# A nanobody against acylphosphatase, swap by swap

The binder covers a patch of acylphosphatase where a loop bearing a phenylalanine runs into a helix that carries an arginine and a lysine. The target's C-terminal tail lies alongside, adding a valine and another arginine, so the surface mixes nonpolar groups with positive charge.

The target, from a jawed vertebrate: MKAKTALFQTLFLYLLLLKATTMSEELLSVDYEVYGKVQGVFFRKYTQSEGKKLGLVGWVQNTPAGTVQGQLQGPASKVKQMQEWLRTTGSPQSRIIKAEFNNEKTIENLDFKDFKVAR

The starting nanobody (VHH): QVQLQESGGGLVQAGGSLRLSCAASGQTSSIYDMGWFRQAPGKEREFVALIVLRDGSTYYADSVQGRFTISRDNAETTVYLQMNSLKPEDTAVYYCAASKQPSDGDPDDYDYWGQGTQVTVSS

Predicted starting complex, target first:
Amino acid sequence: MKAKTALFQTLFLYLLLLKATTMSEELLSVDYEVYGKVQGVFFRKYTQSEGKKLGLVGWVQNTPAGTVQGQLQGPASKVKQMQEWLRTTGSPQSRIIKAEFNNEKTIENLDFKDFKVAR
Amino acid sequence: QVQLQESGGGLVQAGGSLRLSCAASGQTSSIYDMGWFRQAPGKEREFVALIVLRDGSTYYADSVQGRFTISRDNAETTVYLQMNSLKPEDTAVYYCAASKQPSDGDPDDYDYWGQGTQVTVSS
Repeated sequence: MKAKTALFQTLFLYLLLLKATTMSEELLSVDYEVYGKVQGVFFRKYTQSEGKKLGLVGWVQNTPAGTVQGQLQGPASKVKQMQEWLRTTGSPQSRIIKAEFNNEKTIENLDFKDFKVAR
Repeated sequence: QVQLQESGGGLVQAGGSLRLSCAASGQTSSIYDMGWFRQAPGKEREFVALIVLRDGSTYYADSVQGRFTISRDNAETTVYLQMNSLKPEDTAVYYCAASKQPSDGDPDDYDYWGQGTQVTVSS
């Protein structure tokens, strides 16, 4: 009887620690700009879709210079996955020359509620 | 500023073909891309195809890839949608649209719209 109670207590504490550890993953904010054939190739739409799929928030926008820029916020592991996607993948008909990232920092709270195409 | 006029809609049997045309008039030098959308009753307007006028690049919705072809007249601001192997689910009002900036197939990016032409595919 006492041994089964201790096992359940240990399991519940372990599950609470797993949940707390997952919730304690640091949040990152990063600005980005992507260069190449990235306008008129559905890049903004695919960026929004990938960001939402990864649970990220932020925004994406075409620039007058012909690049795509924006901001990503969320769990550090997901931000890093999104950064790799922006470097190497993008939309199917895009051709990425480079992706630049700036102002990478730890944040305590997300600044956005969704991932929007900005105009 | 820009007016769009669709033509070519009608009734066709499944497996058949239709060709839609969209003639643009007015300040057509300002147009970046032109495209086709469709709306079936009770459904949201969906992207079908677009063509970038400067370089001729084309993009298609997955549901029409390989069956539909968007093209343009080299001398005119007229785009065409050749629709082959038509299915009853292609039945909709087809709208021509034009955007002054890269649209990425998002209807909210389009500045000008035609009045629509009905396409009906019978089984």

All structures and binding outcomes here are computed predictions, and none has been measured in an experiment. Residues are numbered sequentially along each chain, not by an antibody scheme. Every swap is in the binder, and each variant is compared with its parent, the best design so far.

## The binder's loops and the target's loop-to-helix junction

Problem: What follows from Leu50Tyr in CDR2 with Pro102Ile and Asp104Ser in CDR3?

Solution: The variant ranks lower. In the parent, Leu50 rests against target Phe42, Pro102 meets target Gln39, and Asp104 forms a salt bridge with target Arg44. The variant has no reliable pose. Serine cannot replace that charge pair, which may matter, but any of the swaps could be responsible.

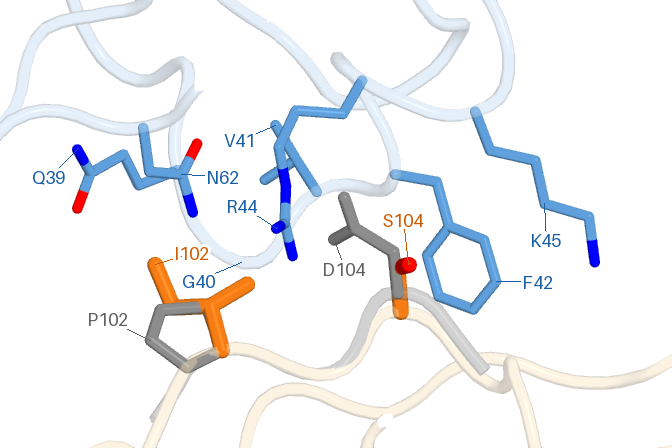
Asp104Ser and Pro102Ile laid onto the parent's pose near target Gln39, Phe42 and Arg44, with old side chains gray, new ones orange and target residues blue. Throughout, dashed lines are the polar contacts of just the one model drawn; the text follows the consensus of the predictions, so the two can differ.

Problem: Does it matter if Asp106Glu lengthens an acidic side chain in CDR3?

Solution: Predicted binding is essentially unchanged, and the parent stays. Asp106 pairs with target Arg119, whereas Glu106 lies against target Val117. Binder Asp108 picks up Arg119, while binder Tyr59 leaves target Val41 and Gln93, so gains and losses may cancel.

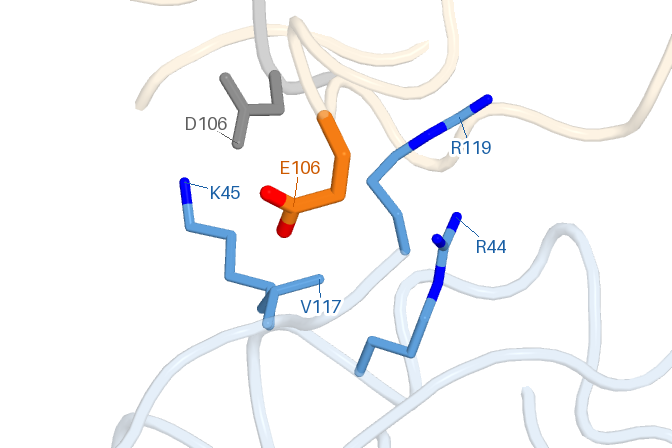
Asp106Glu beside target Lys45, Val117 and Arg119.

Problem: How does CDR3 respond to Gly105Val?

Solution: The predicted effect is negative. Gly105 only grazes target Phe42 and Lys45, and with valine the binder cannot be placed with confidence. The loop may need glycine's backbone freedom, or lack room for a branched side chain.

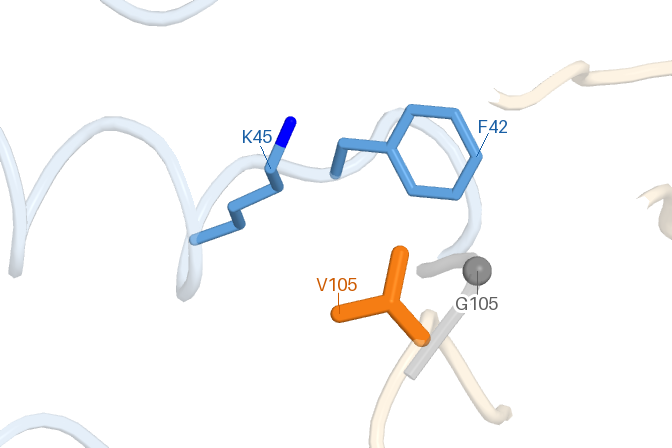
Gly105Val beside target Phe42 and Lys45.

Problem: What about Tyr32Ser in CDR1 together with Ser103Val in CDR3?

Solution: This pair scores below the parent. Tyr32 brushes target Gln39 and Ser103 brushes target Arg44, while the variant's pose is uncertain. Such faint contacts do not explain the loss.

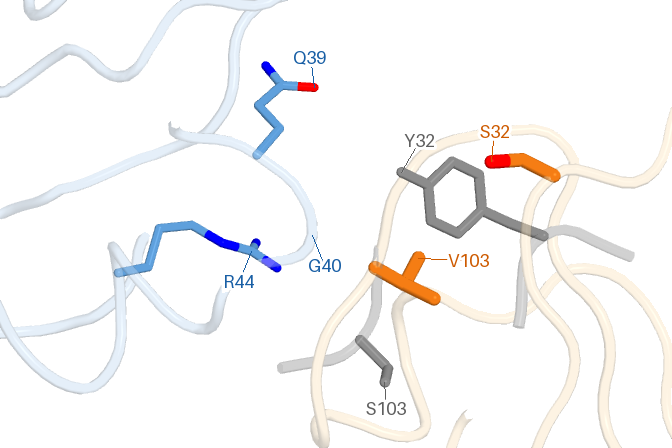
Ser103Val and Tyr32Ser near target Gln39, Gly40 and Arg44.

Problem: How do two similarly sized replacements in CDR2, Val52Thr and Asp55Asn, fare?

Solution: They are disfavored by the calculation. Val52 just reaches target Gly40, and Asp55 just reaches target Lys37. No dependable pose emerges, so a cost from added polarity or from lost charge attraction remains conjecture.

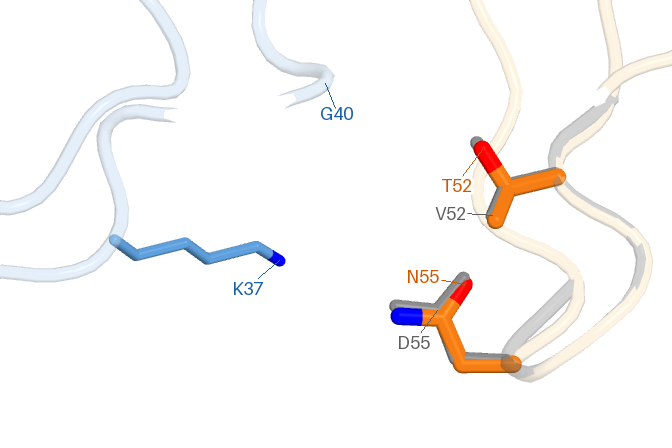
Asp55Asn and Val52Thr laid onto the parent's pose near target Lys37 and Gly40.

## CDR3 and its neighbors along the target's helix and tail

Problem: What happens when Leu50Val in CDR2 joins Asp106Glu and Asp109Phe in CDR3?

Solution: The variant ranks far higher and becomes the parent. Asp109 gives up salt bridges with target Arg44 and Arg119, and Phe109 lies against both arginines and target Val117. Glu106 pairs with target Lys45 and also meets Val117, while Val50 keeps the contact with target Phe42.

The pose shifts as well. Binder Val52 takes over from framework Phe47 against Phe42, and binder Tyr59 trades target Gly40 and Val41 for Lys45 and Tyr46. An aromatic ring can suit arginine's flat, charged end and its hydrocarbon stem, which makes Phe109 a plausible contributor. Asp106Glu alone is neutral, but this variant does not separate the three swaps.

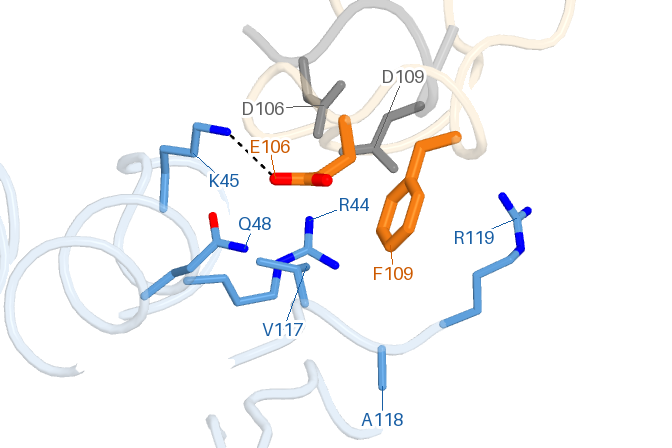
Asp109Phe and Asp106Glu among target Arg44, Lys45, Val117 and Arg119.

Problem: Where do Ser103Lys, Asp104Asn and Phe109Tyr, all in CDR3, leave the design?

Solution: Predicted binding is greatly reduced. The parent's Asp104 pairs with target Arg44 and hydrogen-bonds to the backbone of Arg44 and Lys45. The variant's contacts cannot be trusted, but removing an acid and adding a lysine beside these positive residues is probably unfavorable.

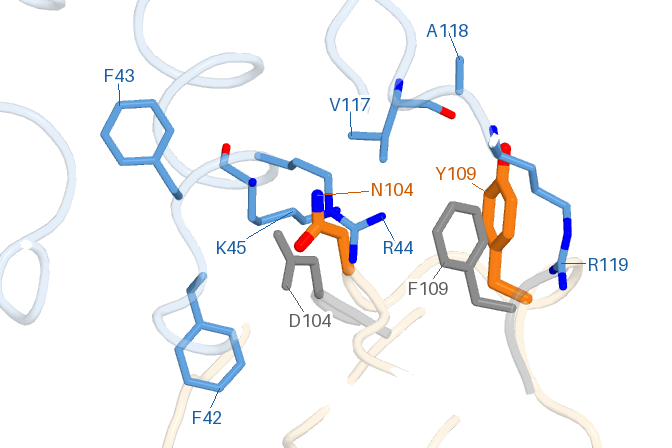
Asp104Asn and Phe109Tyr laid onto the parent's pose near target Arg44, Lys45 and Arg119.

Problem: And if Asp104Asn comes with Tyr59Ile in CDR2?

Solution: The variant ranks far lower. Tyr59 spreads across target Phe42, Lys45 and Tyr46, a surface that isoleucine probably covers less well, and asparagine lacks the charge to pair with target Arg44. With no settled pose, both explanations are inferences.

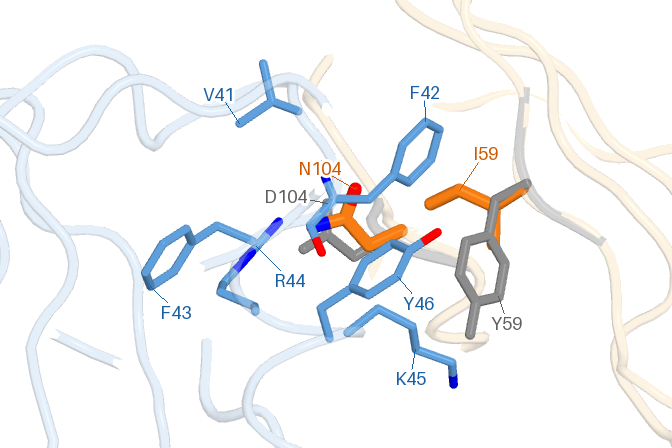
Asp104Asn and Tyr59Ile laid onto the parent's pose near target Phe42, Arg44 and Tyr46.

Problem: What comes of one swap in each CDR, namely Tyr32Trp, Thr58Val and Asp104Ile?

Solution: The calculation strongly disfavors the combination. Tyr32 rests on target Gly40 and Thr58 skims target Phe42, but the variant finds no convincing placement. Isoleucine can make neither the side-chain hydrogen bonds nor the salt bridge of Asp104, a likely but unproven cause.

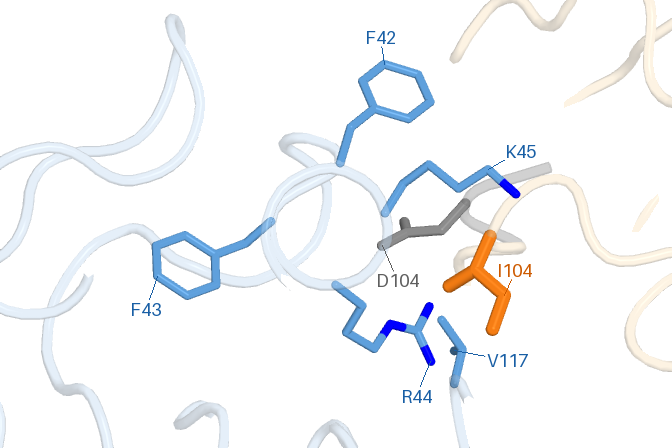
Asp104Ile laid onto the parent's pose near target Phe42, Arg44 and Lys45.

Problem: What does Phe109Tyr do on its own?

Solution: It scores below the parent. Tyr109 stays against target Arg44 and Arg119 and adds a hydrogen bond to Arg44, but loses target Val117. The hydroxyl may displace the ring, or cost more to strip of water than the new bond repays.

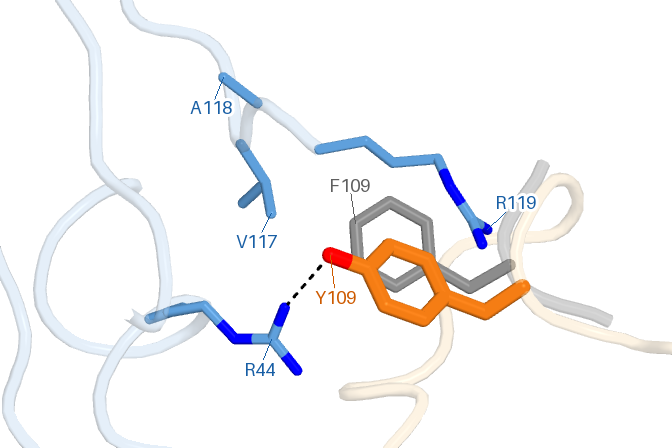
Phe109Tyr beside target Arg44, Val117 and Arg119.

Problem: How does the design take Tyr59Arg in CDR2 with Pro102Lys and Phe109Ile in CDR3?

Solution: The predicted effect is strongly negative. The parent's Pro102 sits against target Gly40, while the rings of Tyr59 and Phe109 meet target Phe42 and Arg44 respectively. The new pose is unresolved. Losing both rings and bringing positive charges toward a positive patch could each hurt.

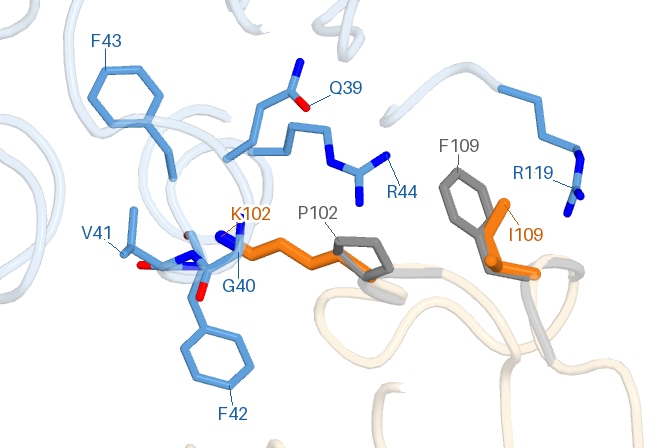
Phe109Ile and Pro102Lys laid onto the parent's pose near target Gly40, Arg44 and Arg119.

## Around the target's Gly40, Phe42 and Arg119

Problem: What is the effect of Thr58Ile in CDR2 plus Pro102Glu in CDR3?

Solution: The variant ranks about level and is not carried forward. Ile58, like threonine, hardly reaches target Phe42. Glu102 keeps proline's backbone hydrogen bond to target Arg44 and adds bonds to target Asn62 and the Gly40 backbone. Binder Asp104 and Phe109 each lose a contact with Arg44, perhaps offsetting the gain.

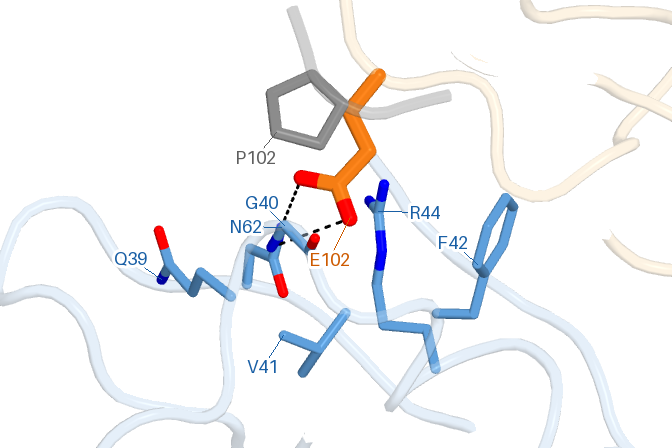
Pro102Glu beside target Gly40, Arg44 and Asn62.

Problem: How does Tyr32Trp in CDR1 combine with Ser103Asp and Asp108Glu in CDR3?

Solution: Together they score far below the parent. Asp103 gains a salt bridge with target Arg119, but Glu108 loses the backbone hydrogen bond that Asp108 makes to that residue, and Trp32 only skims target Gly40. Binder Tyr59 and Asp104 each lose a contact with target Lys45. Extra negative charge apparently does not make up for the altered fit.

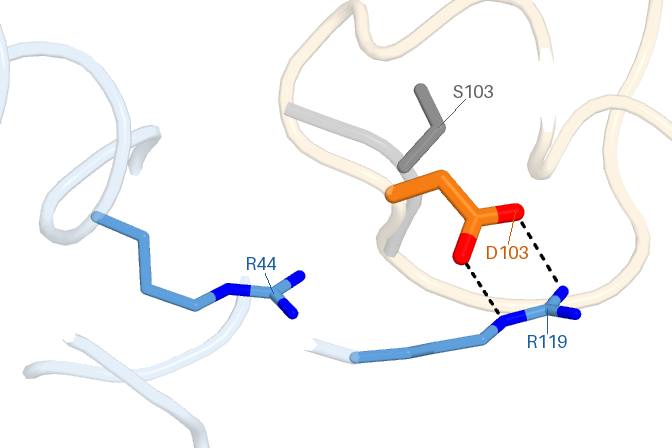
Ser103Asp beside target Arg44 and Arg119.

Problem: What happens when Tyr59Phe removes a hydroxyl from CDR2?

Solution: Predicted binding is reduced. Phe59 meets the same target residues as tyrosine, Phe42, Lys45 and Tyr46, so local contacts offer no explanation. Binder Phe109 does lose target Arg44, suggesting an effect elsewhere in the interface.

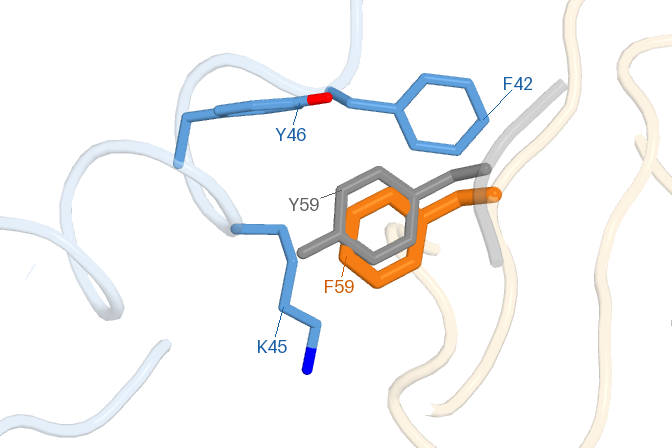
Tyr59Phe beside target Phe42, Lys45 and Tyr46.

Problem: What does Asp108Tyr, exchanging an acid for a ring in CDR3, bring?

Solution: It is favored by the calculation and joins the parent. Asp108 hydrogen-bonds to target Arg119 through its backbone, whereas Tyr108 rests against that arginine. Since the acid forms no salt bridge here, a broad ring may be a better use of the position.

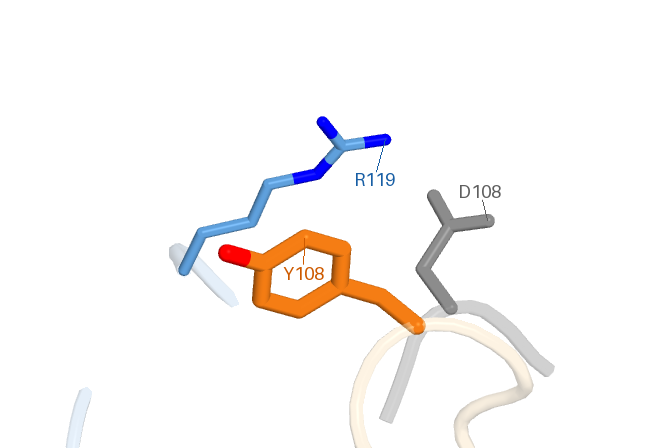
Asp108Tyr beside target Arg119.

Problem: What results from Ser57Ile in CDR2 with Glu106Ala and Phe109Glu in CDR3?

Solution: The variant ranks far lower. Ile57 nestles against target Val41, Phe42 and Gln93, where serine makes little contact. However, Ala106 loses target Lys45 and Val117, and Glu109 replaces ring contact on target Arg44 with a salt bridge. Binder Asp104 also loses its bond to the Arg44 backbone. The CDR3 losses seem to outweigh any benefit in CDR2.

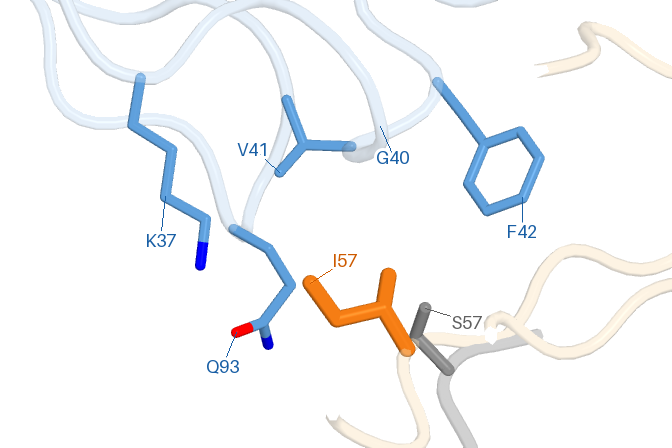
Ser57Ile beside target Val41, Phe42 and Gln93.

Problem: How do Tyr32Phe in CDR1 and Ser103Gly in CDR3 perform together?

Solution: Predicted binding is improved, and both swaps are kept. Phe32 still lies on target Gly40, and Gly103, like serine, scarcely meets target Arg44. Elsewhere, binder Phe47 replaces Val52 against target Phe42, binder Phe109 regains target Val117, and binder Tyr59 moves from target Lys45 and Tyr46 to Val41. Glycine may let CDR3 settle differently, but neither swap is tested alone.

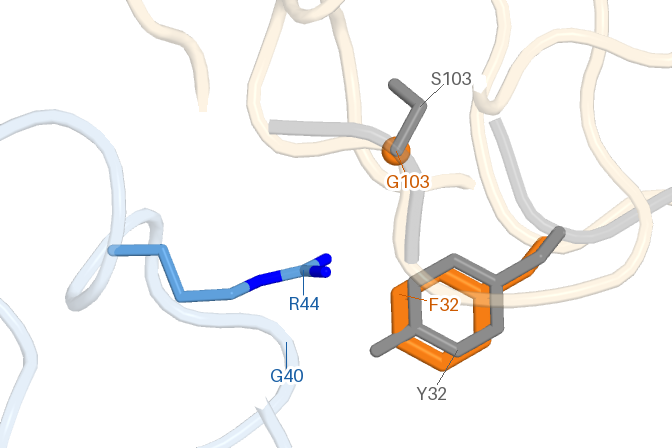
Tyr32Phe and Ser103Gly near target Gly40 and Arg44.

## The whole interface

The best design carries Tyr32Phe, Leu50Val, Ser103Gly, Asp106Glu, Asp108Tyr and Asp109Phe. It ranks far above the start, and its interface is predicted with confidence.

Its sequence: QVQLQESGGGLVQAGGSLRLSCAASGQTSSIFDMGWFRQAPGKEREFVAVIVLRDGSTYYADSVQGRFTISRDNAETTVYLQMNSLKPEDTAVYYCAASKQPGDGEPYFYDYWGQGTQVTVSS

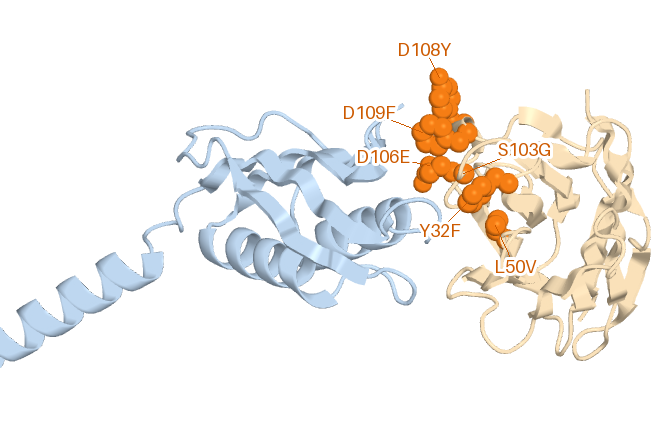
The whole final complex, with the target pale blue, the binder pale orange and side chains that differ from the start as orange spheres.

The predictions favor a CDR3 that meets this positive surface with both acids and aromatic rings. The acids belong at binder positions 104 and 106, where aspartate pairs with target Arg44 and glutamate with target Lys45. The rings belong at 108 and 109, with tyrosine against target Arg119 and phenylalanine across target Arg44, Val117 and Arg119. Glycines at 103 and 105 accompany them, possibly giving the loop room to turn.

On the target's loop, the favored design surrounds Phe42 with binder Phe47, Val50 and Tyr59, and covers Gly40 with binder Phe32 and Pro102.

The clearest swaps to avoid are Gly105Val, Phe109Tyr and Tyr59Phe, each of which reduces predicted binding by itself. Every variant that replaces Asp104 or adds a positive side chain also ranks lower, though always alongside other swaps. An added salt bridge or hydrogen bond is no guarantee of a higher rank, and should be weighed against the contacts it displaces.